# Fitting a nanobody to NEDD8

An exposed isoleucine lay at the heart of this binding site, in a greasy patch on the β-sheet of NEDD8, a ubiquitin-like protein. Around it were an arginine, a glycine-containing turn and the C-terminal tail.

Target sequence: MLIKVKTLTGKEIELDIESGDKVERIKEKVEEKEGIPPAQQRLIFAGKQMNEDKTAADYKVVGGSVLHLVLALRGGC

Starting nanobody: QVQLQESGGGLVQAGGSLRLSCAASGRTFSLETMGWFRQAPGKEREFVAAIWLQIGLTYDADSVKGRFAISRDNAKNTVYLQMNSLKPEDTAVYYCAADDDTLDASRPSGYAYWGQGTQVTVSS

Structure prediction before any mutation:
Amino acid sequence: MLIKVKTLTGKEIELDIESGDKVERIKEKVEEKEGIPPAQQRLIFAGKQMNEDKTAADYKVVGGSVLHLVLALRGGC
Amino acid sequence: QVQLQESGGGLVQAGGSLRLSCAASGRTFSLETMGWFRQAPGKEREFVAAIWLQIGLTYDADSVKGRFAISRDNAKNTVYLQMNSLKPEDTAVYYCAADDDTLDASRPSGYAYWGQGTQVTVSS
């Protein structure tokens, strides 16, 4: 299924993913296109930060969904 | 390490508008999310709106969608809540919240830092 990731600059990149793909795999595909290491990525969907160990299906991501990318900031915990 | 100060509350007639401000001080460069919650007497604290400071992404509660808008001023570490078309049901203490790693922006448990609150009273 085709989804979009909206990057820090507002650019939308398109990814082809499976519903069973883990979020960590989605972050790897973002790295392939944008050069940002997965450890620095936070993906936001529907008001939540997506957990790497869960799948696209766990967050009810469907074709045409837009995920938002922010950088992990150092601080707090 | 982060202090939040709300301002802009007060008394307003139904249909009116108010703009709340929340100024963050301290170690603010690590903050990812700021948000607004409200609590009426005898009720649980309710999510109003949140903003991801890096990108300006907003997320609003359905009860205020189209009437309230959260915005930011990263140069001053301040967020705003523009409240339009106010109703008596909007009467509450409004709390600013912030966190550096918010897992669920709509839940109070997602925020480590809280302001003292500012009273908003909407008269009919």

Every structure and every effect on binding described here came from calculation, and none from experiment. Residues are numbered sequentially along each chain, not by an antibody scheme.

At the start, the nanobody's CDR2 loop covered the target's Leu8, Ile44, His68 and Val70. CDR3 ran alongside target residues Gly47 to Gln49, and both CDR1 and CDR3 reached the target's Arg42. Each trial was made on, and compared with, the best design so far, called the current lead.

## Trial 1: Ser30 to Asn, Leu57 to Ile

With Ser30 changed to Asn and Leu57 to Ile, the nanobody was predicted to bind worse. Ser30 in CDR1 had touched the target's Arg74, while Leu57 in CDR2 had rested against Ile44 and His68. The variant could not be placed reliably on NEDD8, so its contacts were unknown and neither edit could be singled out. Both were dropped.

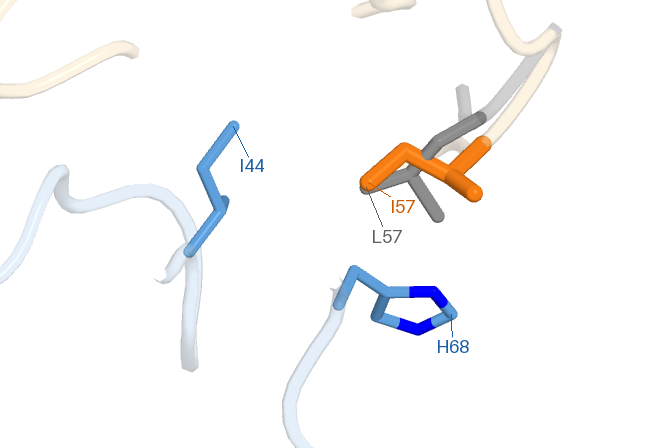
Leu57 to Ile beside the target's Ile44 and His68, with the old side chain in gray, the new one in orange and target residues in blue. Throughout, dashed lines are the polar contacts of just the one model drawn; the text goes by what most predictions agree on, which may be fewer bonds.

## Trial 2: Asp101 to Asn

Changing Asp101 to Asn in CDR3 raised predicted affinity. The aspartate had formed a salt bridge with the target's Arg42 and a hydrogen bond with Gln49. Asparagine gave up the salt bridge but still lay against Arg42 and bonded to Gln49. A neutral amide costs less to strip of water than a carboxylate, which may have outweighed the lost attraction. This design became the current lead.

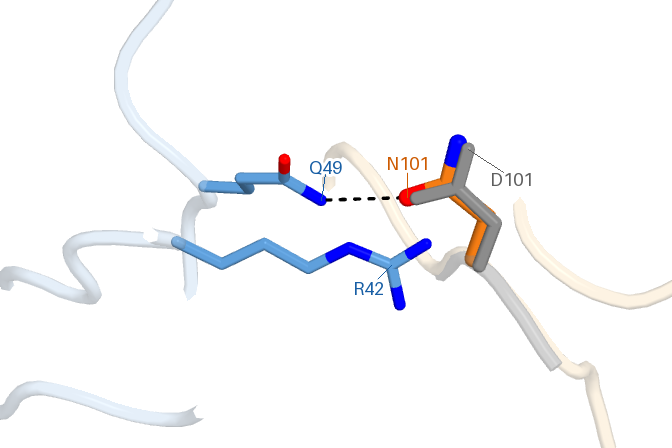
Asp101 to Asn, with the target's Arg42 and Gln49.

## Trial 3: Ile55 to Leu

Ile55 to Leu, in CDR2, was expected to reduce affinity sharply. Isoleucine had fitted against the target's Leu8, His68 and Val70, whereas leucine missed His68. Hydrogen bonds from the binder's Gln54 to the Leu71 backbone, and from its Asp100 backbone to Arg42, also disappeared. Moving a side-chain branch by one carbon apparently unsettled the wider interface, so Ile55 stayed.

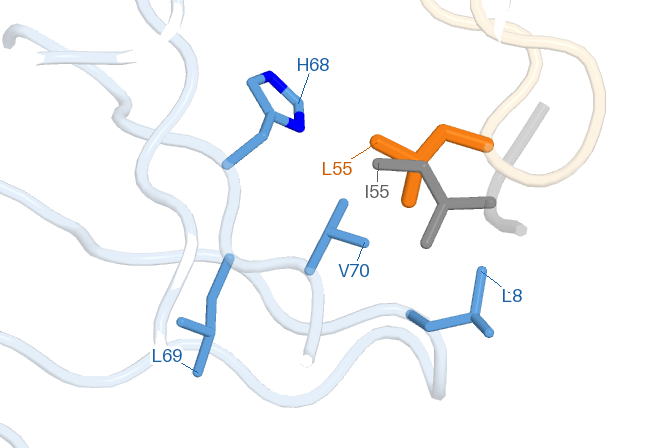
Ile55 to Leu, with the target's Leu8, His68, Leu69 and Val70.

## Trial 4: Phe29 to Trp

Predicted affinity hardly moved when Phe29 became Trp. This CDR1 position had made no lasting contact, and the larger ring reached the target's Gly75. A glycine in a flexible tail probably offered too little surface to matter. The edit was not kept.

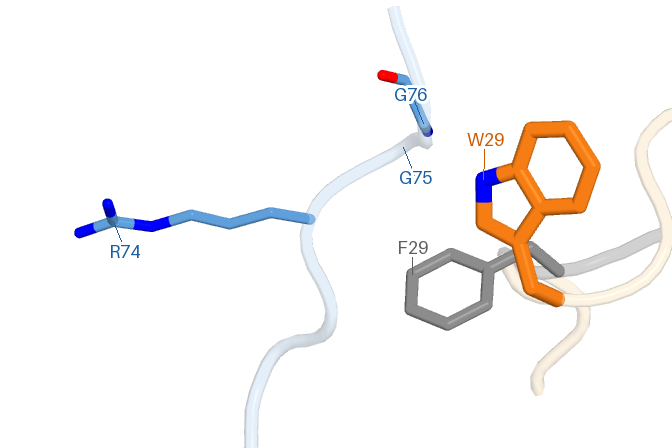
Phe29 to Trp, with the target's Arg74, Gly75 and Gly76.

## Trial 5: Ser30 to Tyr, Leu103 to Tyr

A design combining Ser30 to Tyr with Leu103 to Tyr was predicted to bind better. In the current lead Ser30 had no stable contact, but Tyr30 lay against the target's Leu73 and Arg74. Tyr103 in CDR3 preserved leucine's contact and main-chain hydrogen bond with the target's Gln49. The binder's Gln54 also gained contact with Val70, and its Asp100 with Arg74.

Aromatic rings pair well with leucine and arginine, making Tyr30 a plausible contributor, although the edits were not separated. Both were carried forward.

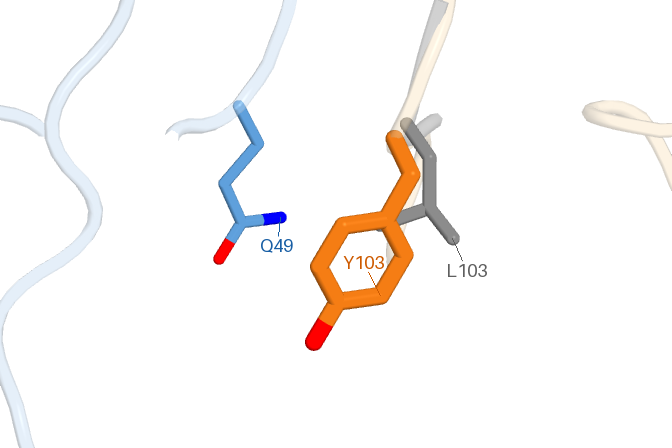
Leu103 to Tyr, with the target's Gln49.

## Trial 6: Leu31 to Ile

Leu31 to Ile left predicted affinity about level. Leucine at this CDR1 position had no regular partner, and isoleucine only grazed the target's Leu73. Branching seemed to matter little so far toward the edge, and the current lead stood.

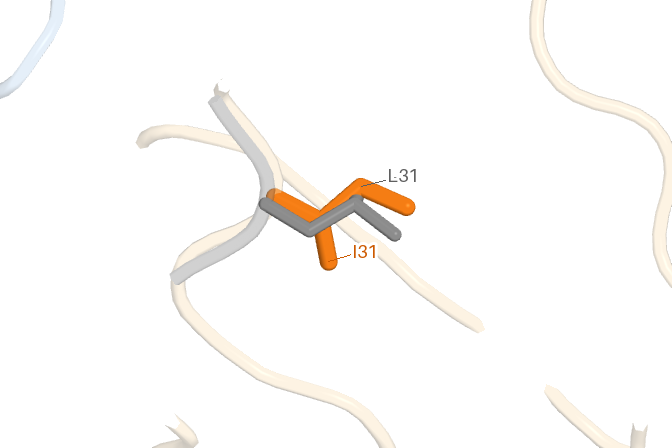
Leu31 to Ile, with no target residue near enough to draw.

## Trial 7: Leu57 to Thr

Replacing Leu57 with Thr made predicted affinity fall steeply. Leucine had spanned the target's Ile44 and His68, while threonine reached only His68. A shorter, more polar side chain was probably a poor cover for this greasy surface. Leucine was retained.

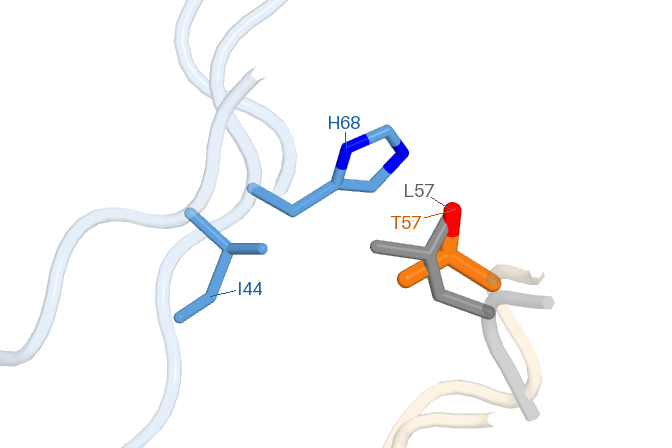
Leu57 to Thr, with the target's Ile44 and His68.

## Trial 8: Leu57 to Glu

Leu57 to Glu was also predicted to bind much worse. Glutamate likewise kept the target's His68 and lost Ile44, despite being longer than threonine. Taken together, the results suggested that the position needed nonpolar bulk as well as reach. The edit was discarded.

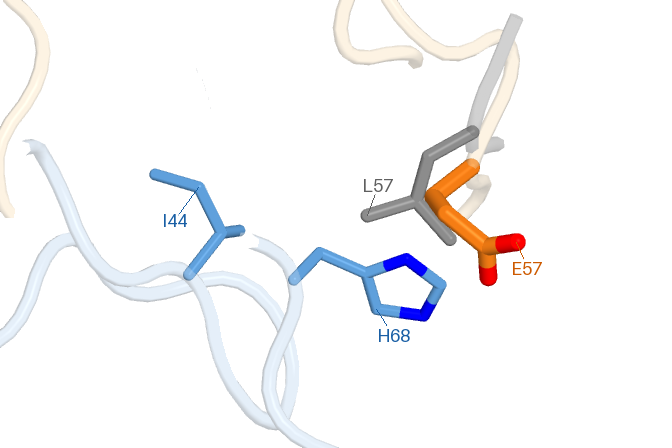
Leu57 to Glu, with the target's Ile44 and His68.

## Trial 9: Ala105 to Ser, Ser106 to Tyr

Together, Ala105 to Ser and Ser106 to Tyr made little difference to predicted affinity. In CDR3, Ser105 kept alanine's main-chain hydrogen bond with the target's Gly47 and added a side-chain bond to that backbone. Position 106, previously unengaged, now lay across Ala46, Gly47 and Lys48 and bonded to the Ala46 backbone. The binder's Trp52 gained Lys48, and its Tyr59 bonded to the Gly47 backbone.

However, the binder's Ile55 lost Leu8 and its Leu57 lost Ile44. Gains at the turn may have been offset on the sheet, and the current lead was unchanged.

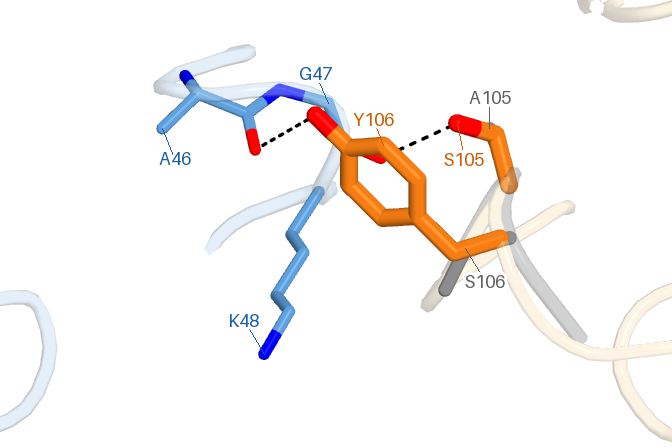
Ser106 to Tyr and Ala105 to Ser, with the target's Ala46, Gly47 and Lys48.

## Trial 10: Tyr59 to Ser, Ala105 to Leu

Predicted affinity fell a long way with Tyr59 changed to Ser and Ala105 to Leu. Tyr59 in CDR2 had covered the target's Ala46 and Gly47, and serine held neither. Leu105 lost the main-chain bond to Gly47 and merely brushed it. The binder's Trp52, Ile55 and Leu57 lost Gly47, Leu8 and Ile44 respectively, although its Asn101 gained a bond to Arg42.

Removing the ring, crowding the turn, or both could have been responsible. Neither edit was kept.

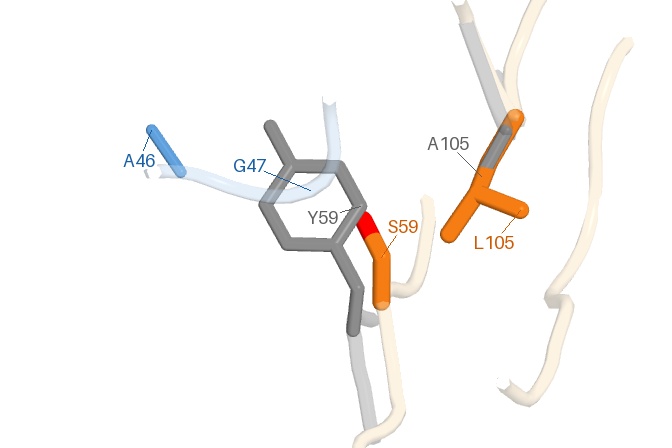
Tyr59 to Ser and Ala105 to Leu, with the target's Ala46 and Gly47.

## Trial 11: Thr102 to Ser

Thr102 to Ser was expected to reduce affinity. The threonine's backbone had hydrogen-bonded to the target's Gln49, which serine only skimmed, and a new bond from the binder's Asn101 to Arg42 did not compensate. Threonine's branching may have helped hold CDR3 in shape, and it was retained.

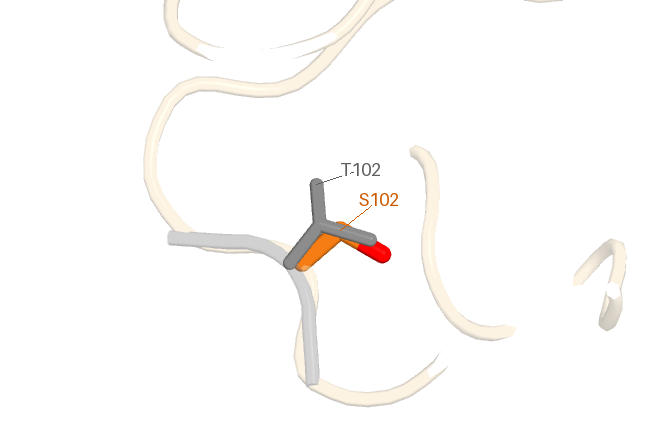
Thr102 to Ser, with no target residue within drawing range.

## Trial 12: Asp104 to Phe

With Asp104 changed to Phe, the design was predicted to bind worse. Both side chains lay against the target's Lys48, so the contacts alone did not explain the result. An acid may simply have suited the lysine's charge better than an exposed ring did. Asp104 stayed in CDR3.

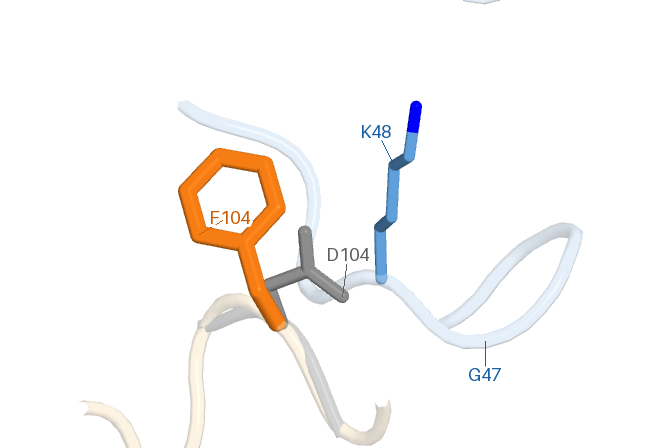
Asp104 to Phe, with the target's Gly47 and Lys48.

## Trial 13: Tyr30 to Phe

Tyr30 to Phe had no appreciable effect on predicted affinity. Phenylalanine met the target's Leu73 and Arg74 just as tyrosine had, suggesting that the hydroxyl was dispensable. The current lead kept tyrosine.

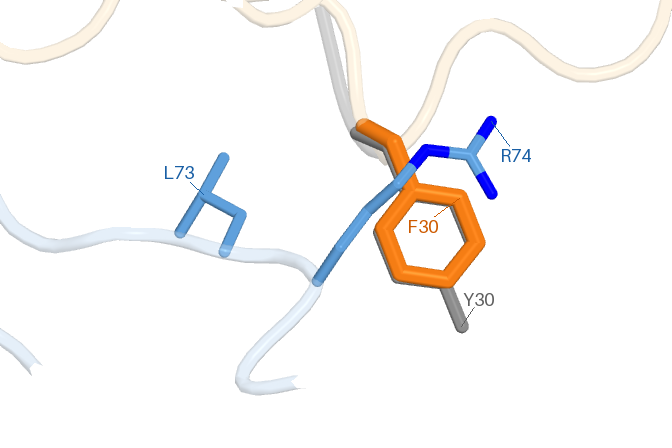
Tyr30 to Phe, with the target's Leu73 and Arg74.

## Trial 14: Glu32 to Ser, Ala105 to Ser, Ser106 to Tyr

The combination of Glu32 to Ser, Ala105 to Ser and Ser106 to Tyr was expected to enhance affinity. Glu32 in CDR1 had formed a salt bridge with the target's Arg42, which Ser32 touched only lightly. Ser105 and Tyr106 engaged the turn as in trial 9, with the same accompanying gains and losses. In addition, the binder's Trp52 reached Gln49 and its Asp100 lost Arg74.

Only Glu32 to Ser distinguished this design from trial 9, so it made the difference in this background. As in trial 2, removing an acid beside Arg42 was favorable, perhaps because the charge was costly to bury. All three edits entered the current lead.

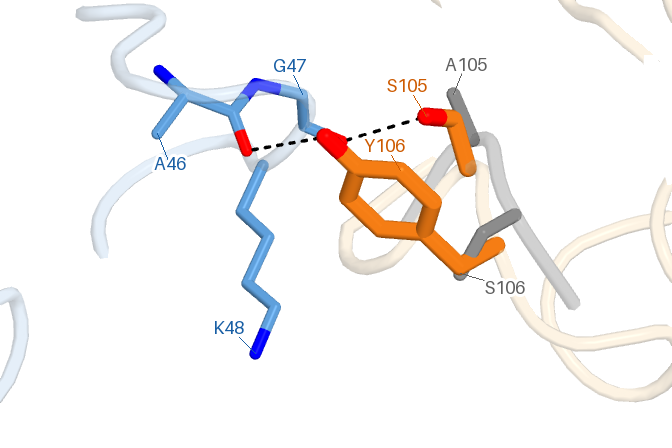
Ser106 to Tyr and Ala105 to Ser, with the target's Ala46, Gly47 and Lys48.

## Trial 15: Arg107 to Ser

After Arg107 became Ser, predicted affinity was essentially unchanged. Neither residue at this CDR3 position held on to the target. The binder's Gln54 gained contact with Leu73, while its Asp104 lost a salt bridge to Lys48 that was present in the current lead. The edit was set aside.

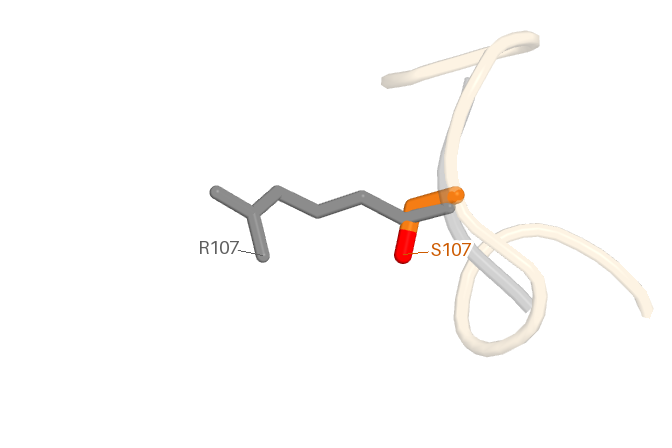
Arg107 to Ser, with no target residue close enough to show.

## Trial 16: Asn101 to Ser, Thr102 to Asn

Asn101 to Ser, paired with Thr102 to Asn, was predicted to bind far worse. Asn101 had been hydrogen-bonding to the target's Arg42 and Gln49, whereas serine only brushed these and Cys77. Asn102 kept the backbone bond to Gln49. Further along CDR3, Tyr103 lost the target's Asn51 and Asp104 lost its salt bridge.

Serine was probably too short to link Arg42 and Gln49, though losing Thr102 may also have contributed. Both edits were dropped.

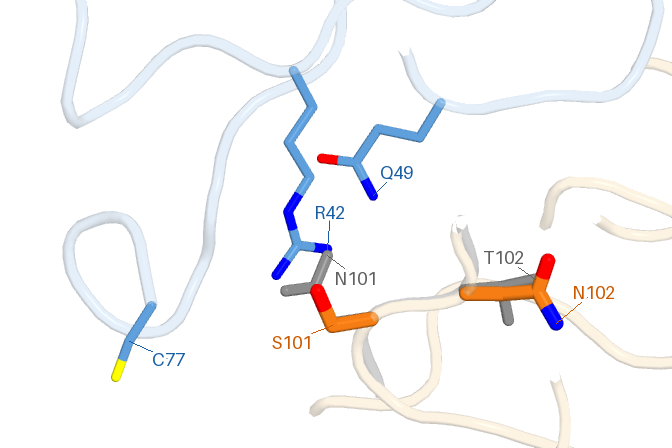
Asn101 to Ser and Thr102 to Asn, with the target's Arg42, Gln49 and Cys77.

## Trial 17: Ser32 to Gly

Ser32 to Gly lowered predicted affinity. The light contact with the target's Arg42 vanished, and the binder's Tyr30 lost Leu73, although its Gln54 gained Leu8. Glycine may have loosened CDR1, since the neutral serine had fared better than either an acid or no side chain. Ser32 remained.

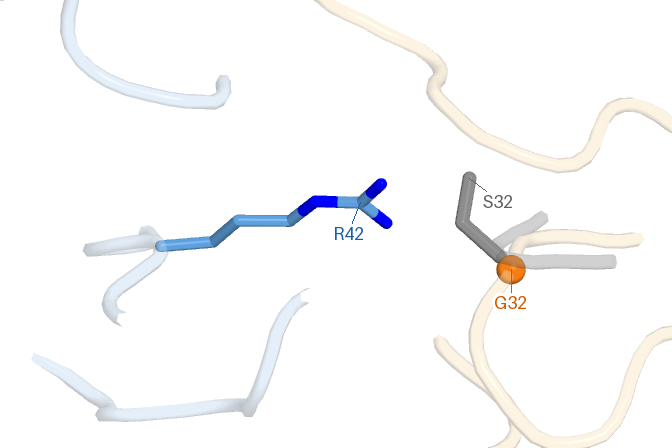
Ser32 to Gly, with the target's Arg42.

## Trial 18: Phe29 to Ala

Changing Phe29 to Ala left the design predicted to bind about as well as before. Both residues made only glancing contact with the target's Leu73. Like trial 4, this suggested that side-chain size mattered little here, and the edit was not adopted.

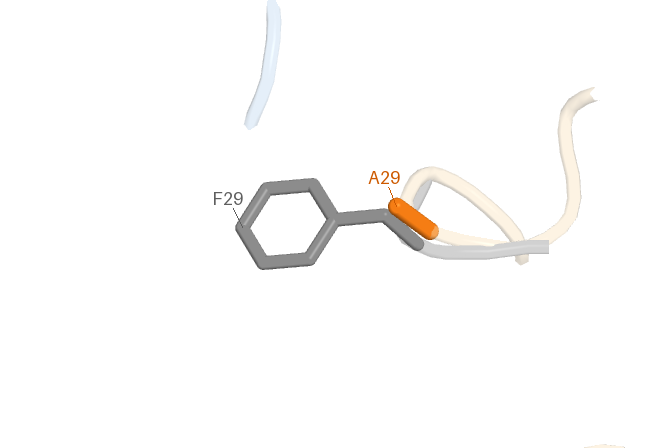
Phe29 to Ala, with no target residue near enough to appear.

## The resulting design

The best design overall came from trial 14 and carried Tyr30, Ser32, Asn101, Tyr103, Ser105 and Tyr106. It was predicted to bind far better than the starting nanobody, with a confidently modelled interface.

Final nanobody: QVQLQESGGGLVQAGGSLRLSCAASGRTFYLSTMGWFRQAPGKEREFVAAIWLQIGLTYDADSVKGRFAISRDNAKNTVYLQMNSLKPEDTAVYYCAADDNTYDSYRPSGYAYWGQGTQVTVSS

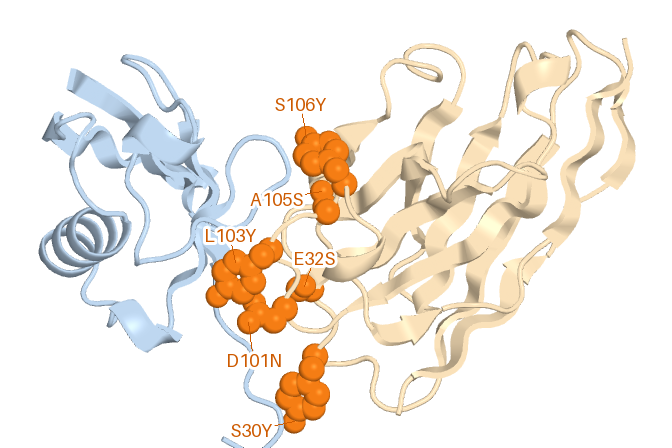
The whole final complex, with NEDD8 in pale blue, the nanobody in pale orange and the side chains that differ from the start as orange spheres.

## What NEDD8 asks of a binder

On the target's sheet, the predictions favored precisely shaped nonpolar side chains: binder Ile55 against His68 and Val70, and Leu57 against His68. Trp52 covered Ile44 throughout the accepted designs, though it was never varied. Leucine at 55 and polar residues at 57 were changes to avoid.

Along the target's Ala46 to Gln49, the favored design used backbone hydrogen bonds from binder positions 102, 103 and 105, with Tyr59 and Tyr106 over the turn. Threonine was preferred to serine at 102, and aspartate to phenylalanine at 104, beside Lys48. Shrinking 59 while enlarging 105 was strongly disfavored.

Near the target's tail, either tyrosine or phenylalanine served at binder position 30, while positions 29 and 31 tolerated the changes tried. Beside the target's Arg42, the predictions favored neutral polar residues, Asn101 and Ser32, over the acids that had formed salt bridges with it, and disfavored trimming position 32 to glycine.